# Designing a nanobody against TusB

The target is the sulfurtransferase complex subunit TusB: MLHTISTANQSIVDTQLISQQDAVLFWQNGVIIALQDNPLLNEIIKKTAHCYIIDNDIQARGLQPFIDPRVKIINMQQAVELTAINYPQMNWQ

The starting nanobody, numbered sequentially along its chain, is: QVQLQESGGGLVQAGGSLRLSCAASGRSVDVFPMGWFRQAPGKEREFVAAIERFSDDAKYVDSVKGRFTISRDNSKNTVYLEMNSLKPEDTAVYYCGADLGFPTDVDREEEYNYWGQGTQVTVSS

Predicted complex (target, then binder):
């Protein structure tokens, strides 16, 4: 399953719905969750190692030096291909 | 809906080198992990090397570390296995595999759901 997180609101994400075989994609305002030492990110990483973030949204916010190194930075084309191969999807927004 | 085709196998003397290719069609090789496995006569298929999606991060079985290198060329939609310092023990049919899911371990053959037909590598002593 692919989980997309597009909101900075940590209270809406239920990490119990994330399994080890799932992936998580941070984009839009959701990139705030992927900052180093964020408590929600630490919970998500315990659930799955497959964490990705969109480079455009990091650069637009000036956040690149602050992104947790355990989250893999990808471009929009890679994100499109990732979403094309993963069903079902869960959108946290 | 990924098709994989291995090539580059053959007969080589011990100490020699070969480069195997795994050409993919249907999907970009960047979007999923790719692995090389091998099967010697009378043995089970064993893990050799894998490359992660979206990166050059690779994993190798201990017996090939320092001798084999896995790589990806997105422009040719192809994954390579460069094999150096070949030994008779490396003699096997080499298979490339792809996984469209999110595997827990890239070194487990049951995580891979697309396979090529294999290419023979024979290393003479």
């Amino acid at each position: 399953m692919l989980h997309t997180i597009s909101t900075a609101n940590q209270s809406i994400v239920d990490t119990q719905l994330i399994s080890q075989q799932d992936a998580v994609l941070f984009w839009q305002n959701g990139v705030i969750i992927a900052l180093q030492d964020n408590p929600l990110l630490n919970e998500i990483i315990k659930k799955t190692a497959h964490c990705y973030i969109i480079d455009n949204d990091i650069q637009a916010r000036g956040l690149q030096p602050f992104i947790d190194p355990r989250v893999k930075i990808i471009n929009m084309q890679q994100a499109v291909e990732l979403t094309a191969i993963n069903y079902p999807q869960m959108n946290w927004q | 809906q990924v098709q994989l085709q291995e090539s580059g196998g053959g007969l080589v003397q011990a100490g020699g080198s070969l480069r195997l290719s795994c050409a993919a069609s249907g999907r970009s090789v960047d979007v999923f992990p790719m692995g090389w496995f091998r099967q010697a006569p009378g043995k089970e298929r064993e893990f050799v090397a894998a490359i992660e999606r979206f990166s050059d991060d690779a994993k190798y079985v201990d017996s090939v570390k320092g001798r084999f290198t896995i790589s990806r060329d997105n422009s040719k939609n192809t994954v390579y296995l460069e094999m150096n310092s070949l030994k008779p023990e490396d003699t096997a049919v080499y298979y490339c595999g792809a996984d469209l899911g999110f595997p827990t371990d890239v070194d487990r053959e049951e995580e891979y759901n697309y396979w090529g037909q294999g290419t023979q590598v024979t290393v003479s002593s």

All structures and binding effects here come from computation, and none has been measured.

1. R27E+F102D+P103G is predicted to bind worse than the starting design, our first template. In the template, the binder's F102 in CDR3 nestles among target Q21, A23, H50 and L82, the P103 backbone hydrogen-bonds to target H50, and R27 in CDR1 only grazes the target. The new design has no reliable placement. Trading an aromatic ring for a charge and a rigid proline for a flexible glycine could both hurt, but the swaps cannot be judged separately.

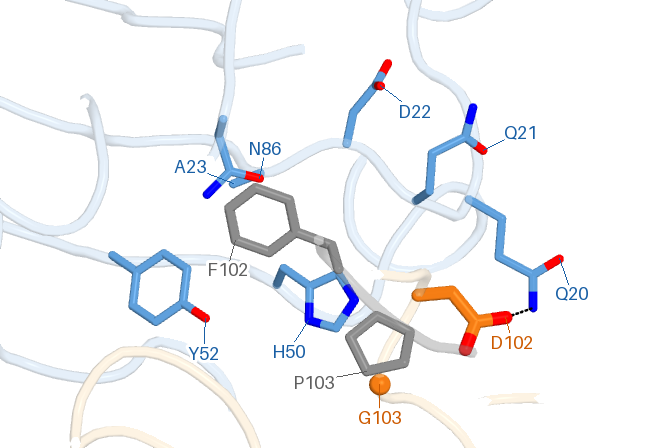
F102D and P103G near target Q21, A23 and H50, with old side chains in gray, new ones in orange and target residues in blue. Here and below, any dashes link polar atoms that lie close in one sampled model; the text follows the consensus of the predictions, so the two can differ.

2. R27Y+T104Y gives a predicted loss. The binder's R27 brushes A84 and I85 on a target helix, while T104 in CDR3 rests against target Q20. Tyrosine offers a broad ring at both sites, but the model cannot settle on a pose, so it does not show what either ring would touch.

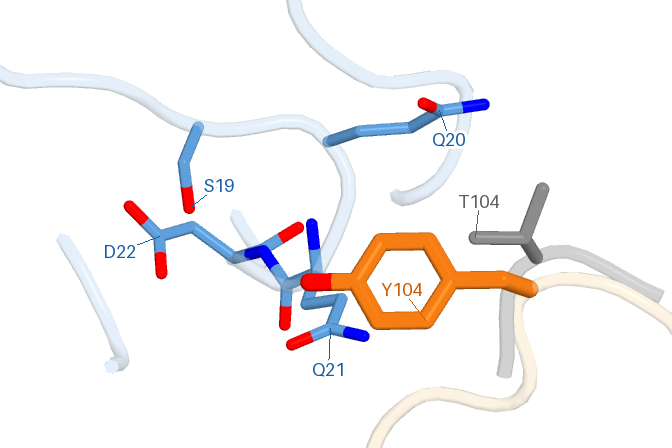
T104Y overlaid on the template's pose, near target Q20 and Q21.

3. With V31F+F54Y, the modelled interaction gets weaker. The binder's V31 in CDR1 lies against target E81 and I85, and F54 in CDR2 covers a largely hydrophobic patch formed by target Y52, I74, Q78 and L82. No dependable complex emerges. A bulkier residue at 31 might crowd the helix, or the new hydroxyl at 54 might be buried without a partner.

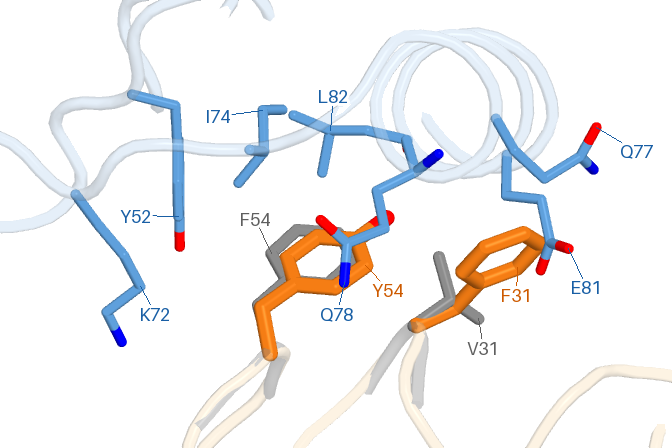
V31F and F54Y overlaid on the template's pose, with target Y52, I74, E81 and L82.

4. R27Y+S28L+F54V is disfavored by the calculation, and its position on the target is uncertain. The binder's R27 and S28 make only glancing contacts, the latter with target E81, so F54 has the most to lose. Valine is still hydrophobic but probably too short to span the patch from target Y52 to L82, although the CDR1 swaps may also contribute.

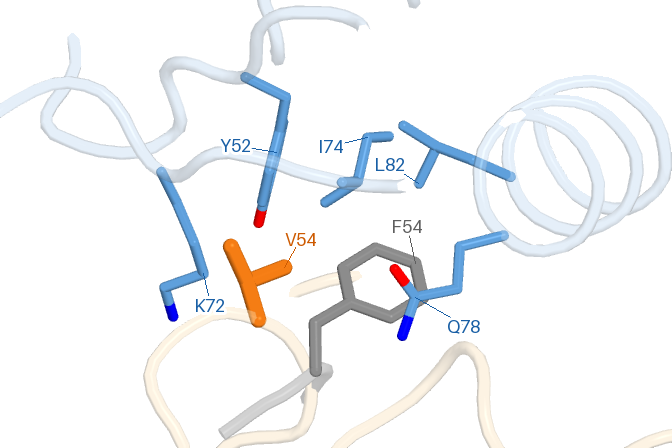
F54V overlaid on the template's pose, facing target Y52, I74, Q78 and L82.

5. V31D+T104E is expected to reduce affinity. Both swaps put a negative charge where a small neutral side chain meets the target: V31 at target E81 and I85, and T104 at target Q20. The design yields no trustworthy pose. Plausibly, an aspartate at 31 is repelled by the glutamate and makes a poor neighbor for the isoleucine.

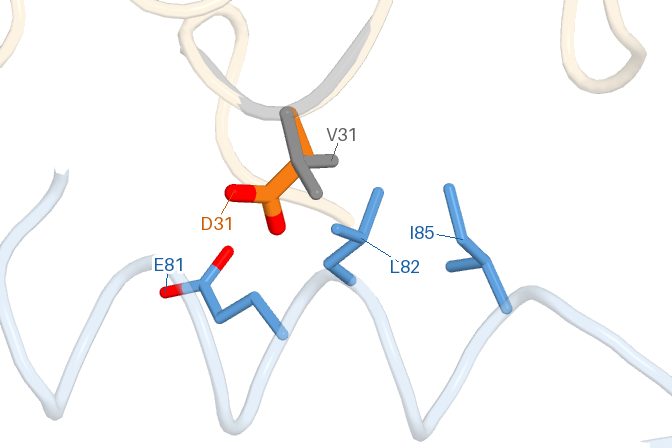
V31D overlaid on the template's pose, beside target E81, L82 and I85.

6. For S28G+R53K, the calculation predicts a loss, with no clear binding arrangement. The binder's S28 just reaches target E81, and R53 in CDR2 hydrogen-bonds through its backbone to target K72. Lysine keeps both that backbone and the positive charge, so the contacts do not explain the result. Glycine may loosen CDR1.

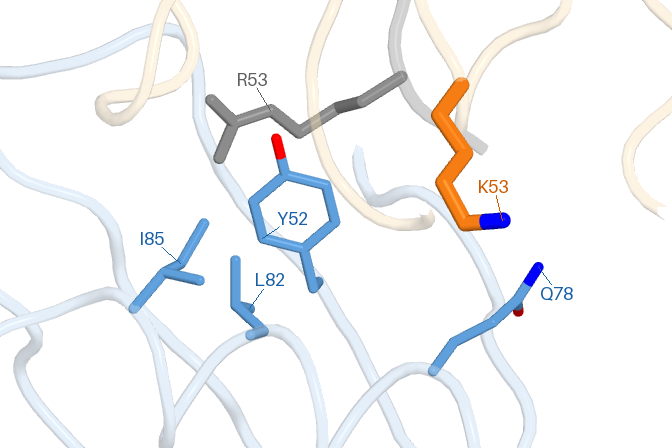
R53K overlaid on the template's pose, near target Y52, Q78 and L82.

7. R53I+F54R is predicted to bind worse. These neighboring CDR2 residues supply the backbone bond to target K72 and the ring over target Y52, I74 and L82, and the model loses track of the complex once they are replaced. A likely problem is arginine at 54, which brings a positive charge to a greasy patch close to a target lysine. The β-branched isoleucine could also reshape the loop.

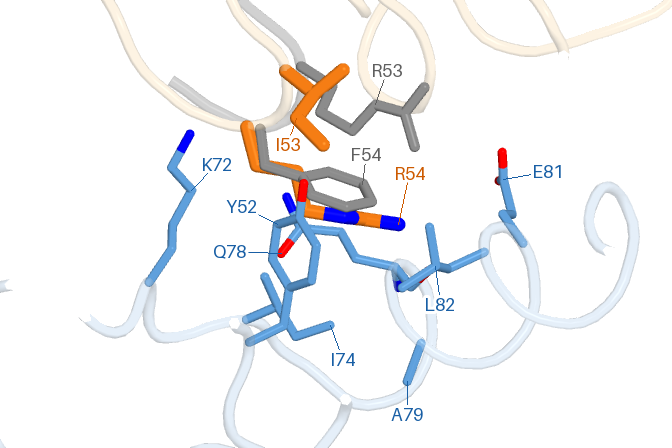
R53I and F54R overlaid on the template's pose, with target Y52, K72, I74 and L82.

8. L100A+V106T+E111D is predicted to bind better, and it becomes the template. All three swaps are in CDR3. The binder's L100 grazes target I85, and A100 lightly touches both I85 and N86, while positions 106 and 111 make no lasting target contact before or after. The new interactions are mostly elsewhere: R53 leans on target L82, the F102 backbone hydrogen-bonds to target H50, and T104 hydrogen-bonds to target Q20. The swaps may let the loop seat itself better, though none can be credited alone.

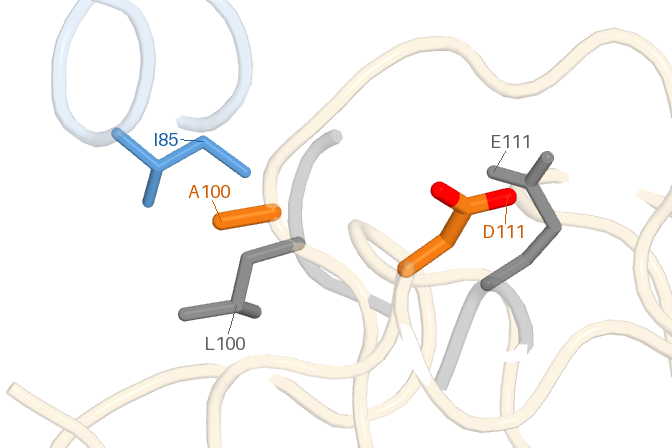
L100A and E111D, shown with target I85.

9. R27Y+D30I+T104Y brings a large predicted loss. In the new template, the binder's R27 lies against target I85, D30 in CDR1 hydrogen-bonds to target Q78, and T104 both touches and hydrogen-bonds to target Q20. Isoleucine's side chain cannot replace the bond at 30, and tyrosine carries its hydroxyl much farther out than threonine does. With no credible pose, lost polar contacts are only a possible explanation.

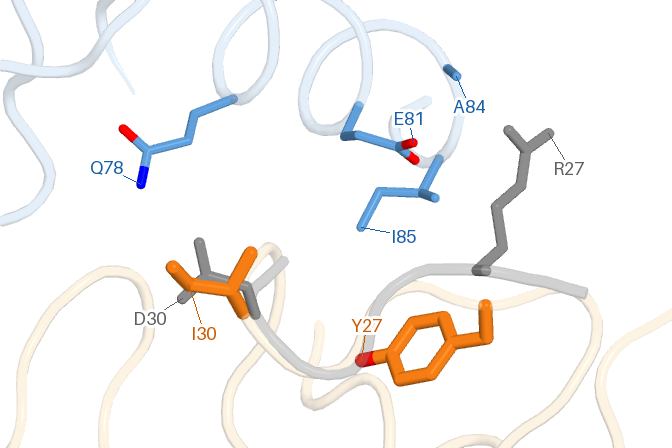
R27Y and D30I overlaid on the template's pose, along target Q78, E81, A84 and I85.

10. R27Y+T104Y, the pair from design 2, is strongly disfavored by the calculation on this template. The binder keeps D30 this time, yet its placement is still unresolved, so the loss in design 9 does not require D30I. The remaining suspects are the swaps at the binder's contacts with target I85 and Q20.

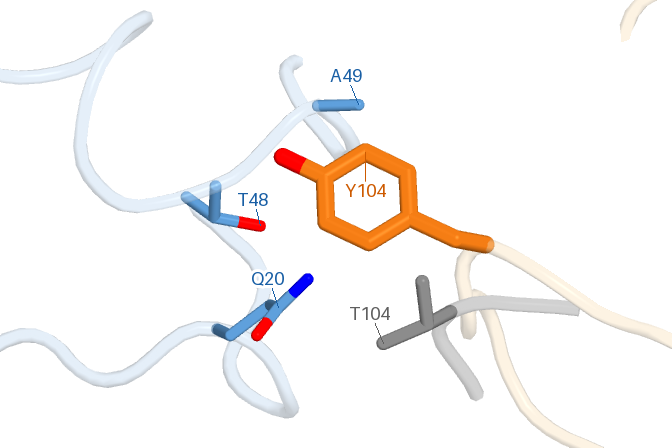
T104Y overlaid on the template's pose, near target Q20, T48 and A49.

11. T104Y+D105E makes the modelled interaction much weaker, again without a reliable pose. The binder's D105 has no persistent target contact, and glutamate only lengthens it. Suspicion therefore falls on replacing T104 and its hydrogen bond to target Q20 in this version of CDR3, though D105E could disturb the loop itself.

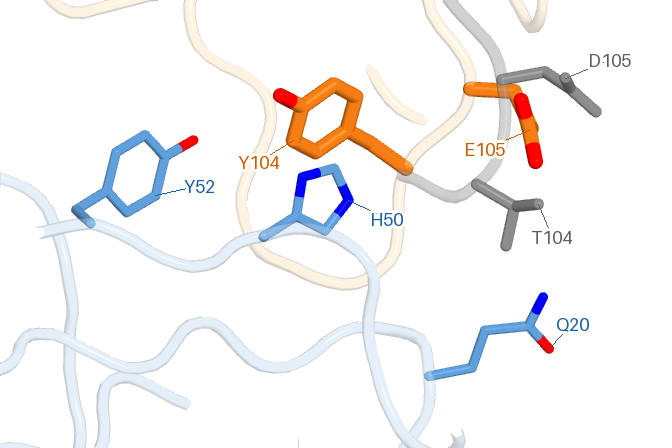
T104Y and D105E overlaid on the template's pose, with target Q20, H50 and Y52.

12. R27M+F102I is expected to reduce affinity sharply. The binder's R27 sits on target I85, while F102 fills a site lined by target Q21, D22, A23, H50, L82 and N86 and bonds to H50 through its backbone. The model finds no convincing fit for the new design. Isoleucine is hydrophobic, but its shorter, branched shape probably cannot fill in for a flat ring. The effect of methionine is unknown.

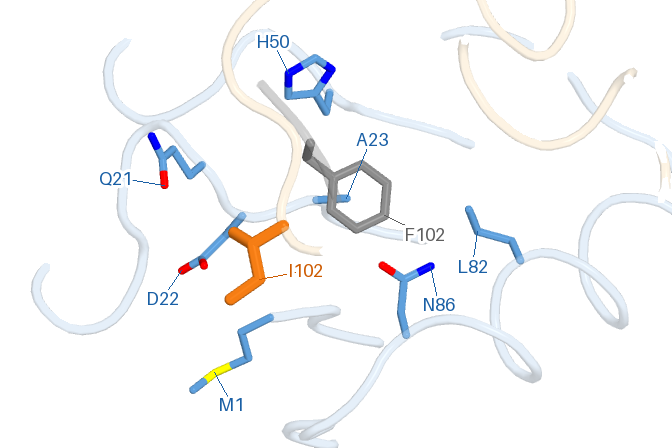
F102I overlaid on the template's pose, among target Q21, A23, H50, L82 and N86.

13. D30I+T104Y+E109P is predicted to bind far worse, so design 8 stays the template. The swaps remove the side chains that hydrogen-bond to target Q78 and Q20, and no well-defined complex results. The binder's E109 makes no regular target contact, but a proline there could constrain CDR3.

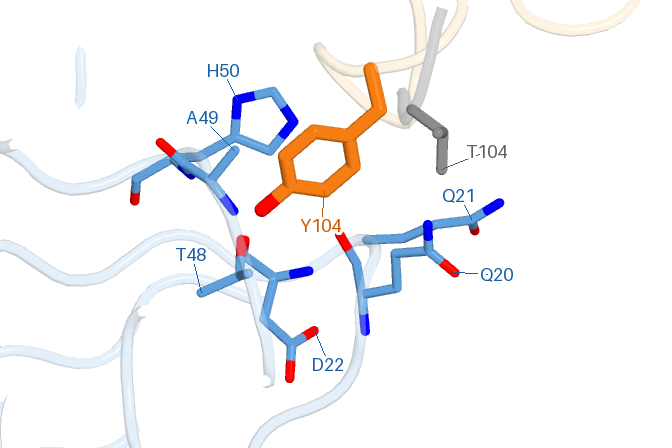
T104Y overlaid on the template's pose, near target Q20, Q21 and H50.

14. R27Y+D99L yields a predicted gain and is carried forward as the template. Where the binder's R27 meets target I85, Y27 lies against both E81 and I85, as suits a broad ring on a helix surface. The S28 backbone gains a hydrogen bond to target E81, and F54 now touches target K72. Position 99 in CDR3 has no stable target contact as either residue. Since every earlier design containing R27Y is disfavored, its effect seems to depend on the swaps around it, and L99 may help by shaping the loop.

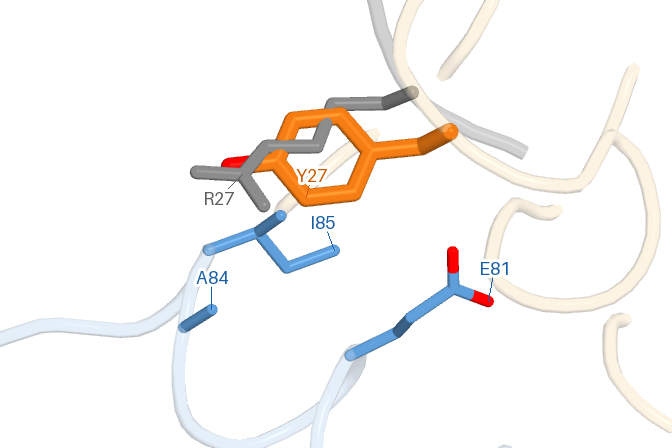
R27Y beside target E81, A84 and I85.

15. P33A+T104Y is expected to enhance affinity and becomes the template. The binder's T104 touches target Q20, whereas Y104 rests against target H50, a reasonable partner for an aromatic ring. Position 33 in CDR1 stays out of steady contact. Elsewhere, A100 settles against target I85, and F102 reaches target Y52 and exchanges its backbone bond to H50 for one to the backbone of target M1. R53 lets go of target L82. T104Y appears in several earlier predicted losses, so P33A or the swaps from design 14 may allow a loop arrangement that accommodates it.

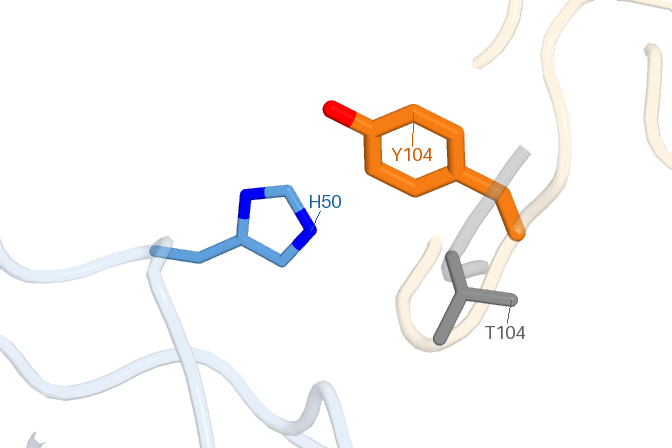
T104Y beside target H50, with the previous binder overlaid on the new pose.

16. S28R+F32I+F102S produces a large predicted loss. In the template, the binder's S28 hydrogen-bonds to target E81 through both backbone and side chain, F32 in CDR1 leans on target I85, and F102 occupies the site around target A23, H50, Y52 and L82. The new design cannot be placed with confidence. Arginine could in principle pair with the glutamate, but removing two rings and the serine hydroxyl probably costs more than that offers.

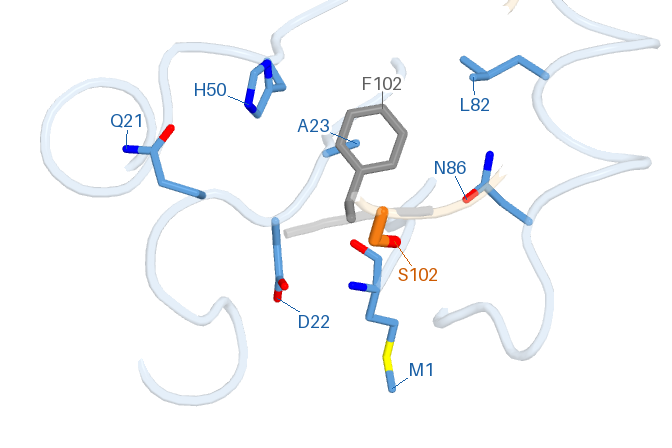
F102S overlaid on the template's pose, among target M1, A23, H50, L82 and N86.

The best design overall is design 15, which carries R27Y+P33A+D99L+L100A+T104Y+V106T+E111D. It is predicted to bind far better than the starting nanobody, with moderate confidence in the modelled interface.

Its sequence is: QVQLQESGGGLVQAGGSLRLSCAASGYSVDVFAMGWFRQAPGKEREFVAAIERFSDDAKYVDSVKGRFTISRDNSKNTVYLEMNSLKPEDTAVYYCGALAGFPYDTDREEDYNYWGQGTQVTVSS

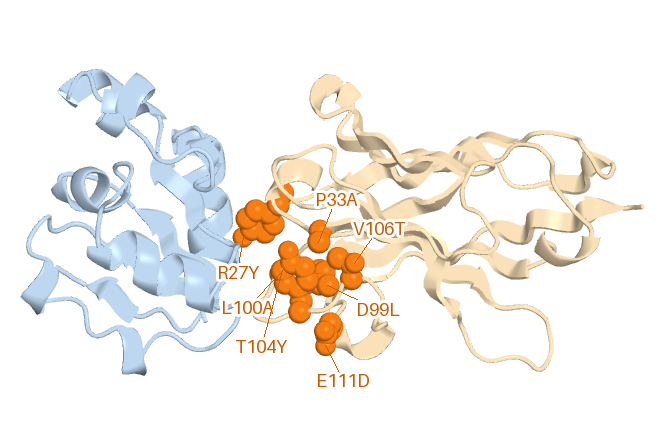
The final complex, with the target in pale blue, the binder in pale orange and the side chains that differ from the start as orange spheres.

So what does TusB want from a binder? The predictions favor two phenylalanine anchors: binder F54 over target Y52, I74, Q78 and L82, and binder F102 among target D22, A23, H50, Y52, L82 and N86. Every design that replaces either is disfavored, although each also carries other swaps.

Along the target helix, the favored design sets hydrophobic or aromatic binder residues Y27, V31, F32 and A100 against target I85. Small polar side chains supply hydrogen bonds, binder S28 to target E81 and D30 to target Q78. Binder Y104 meets target H50, but both it and Y27 are favored only in company with other swaps. Each predicted gain includes a swap without steady target contact, which suggests that loop shape matters too.

The calculations argue against shrinking or charging the anchors, putting a bulky or acidic residue at binder position 31, and giving up the polar side chains at 28 and 30. Because no swap is tested alone, these preferences are best treated as inferences from combinations.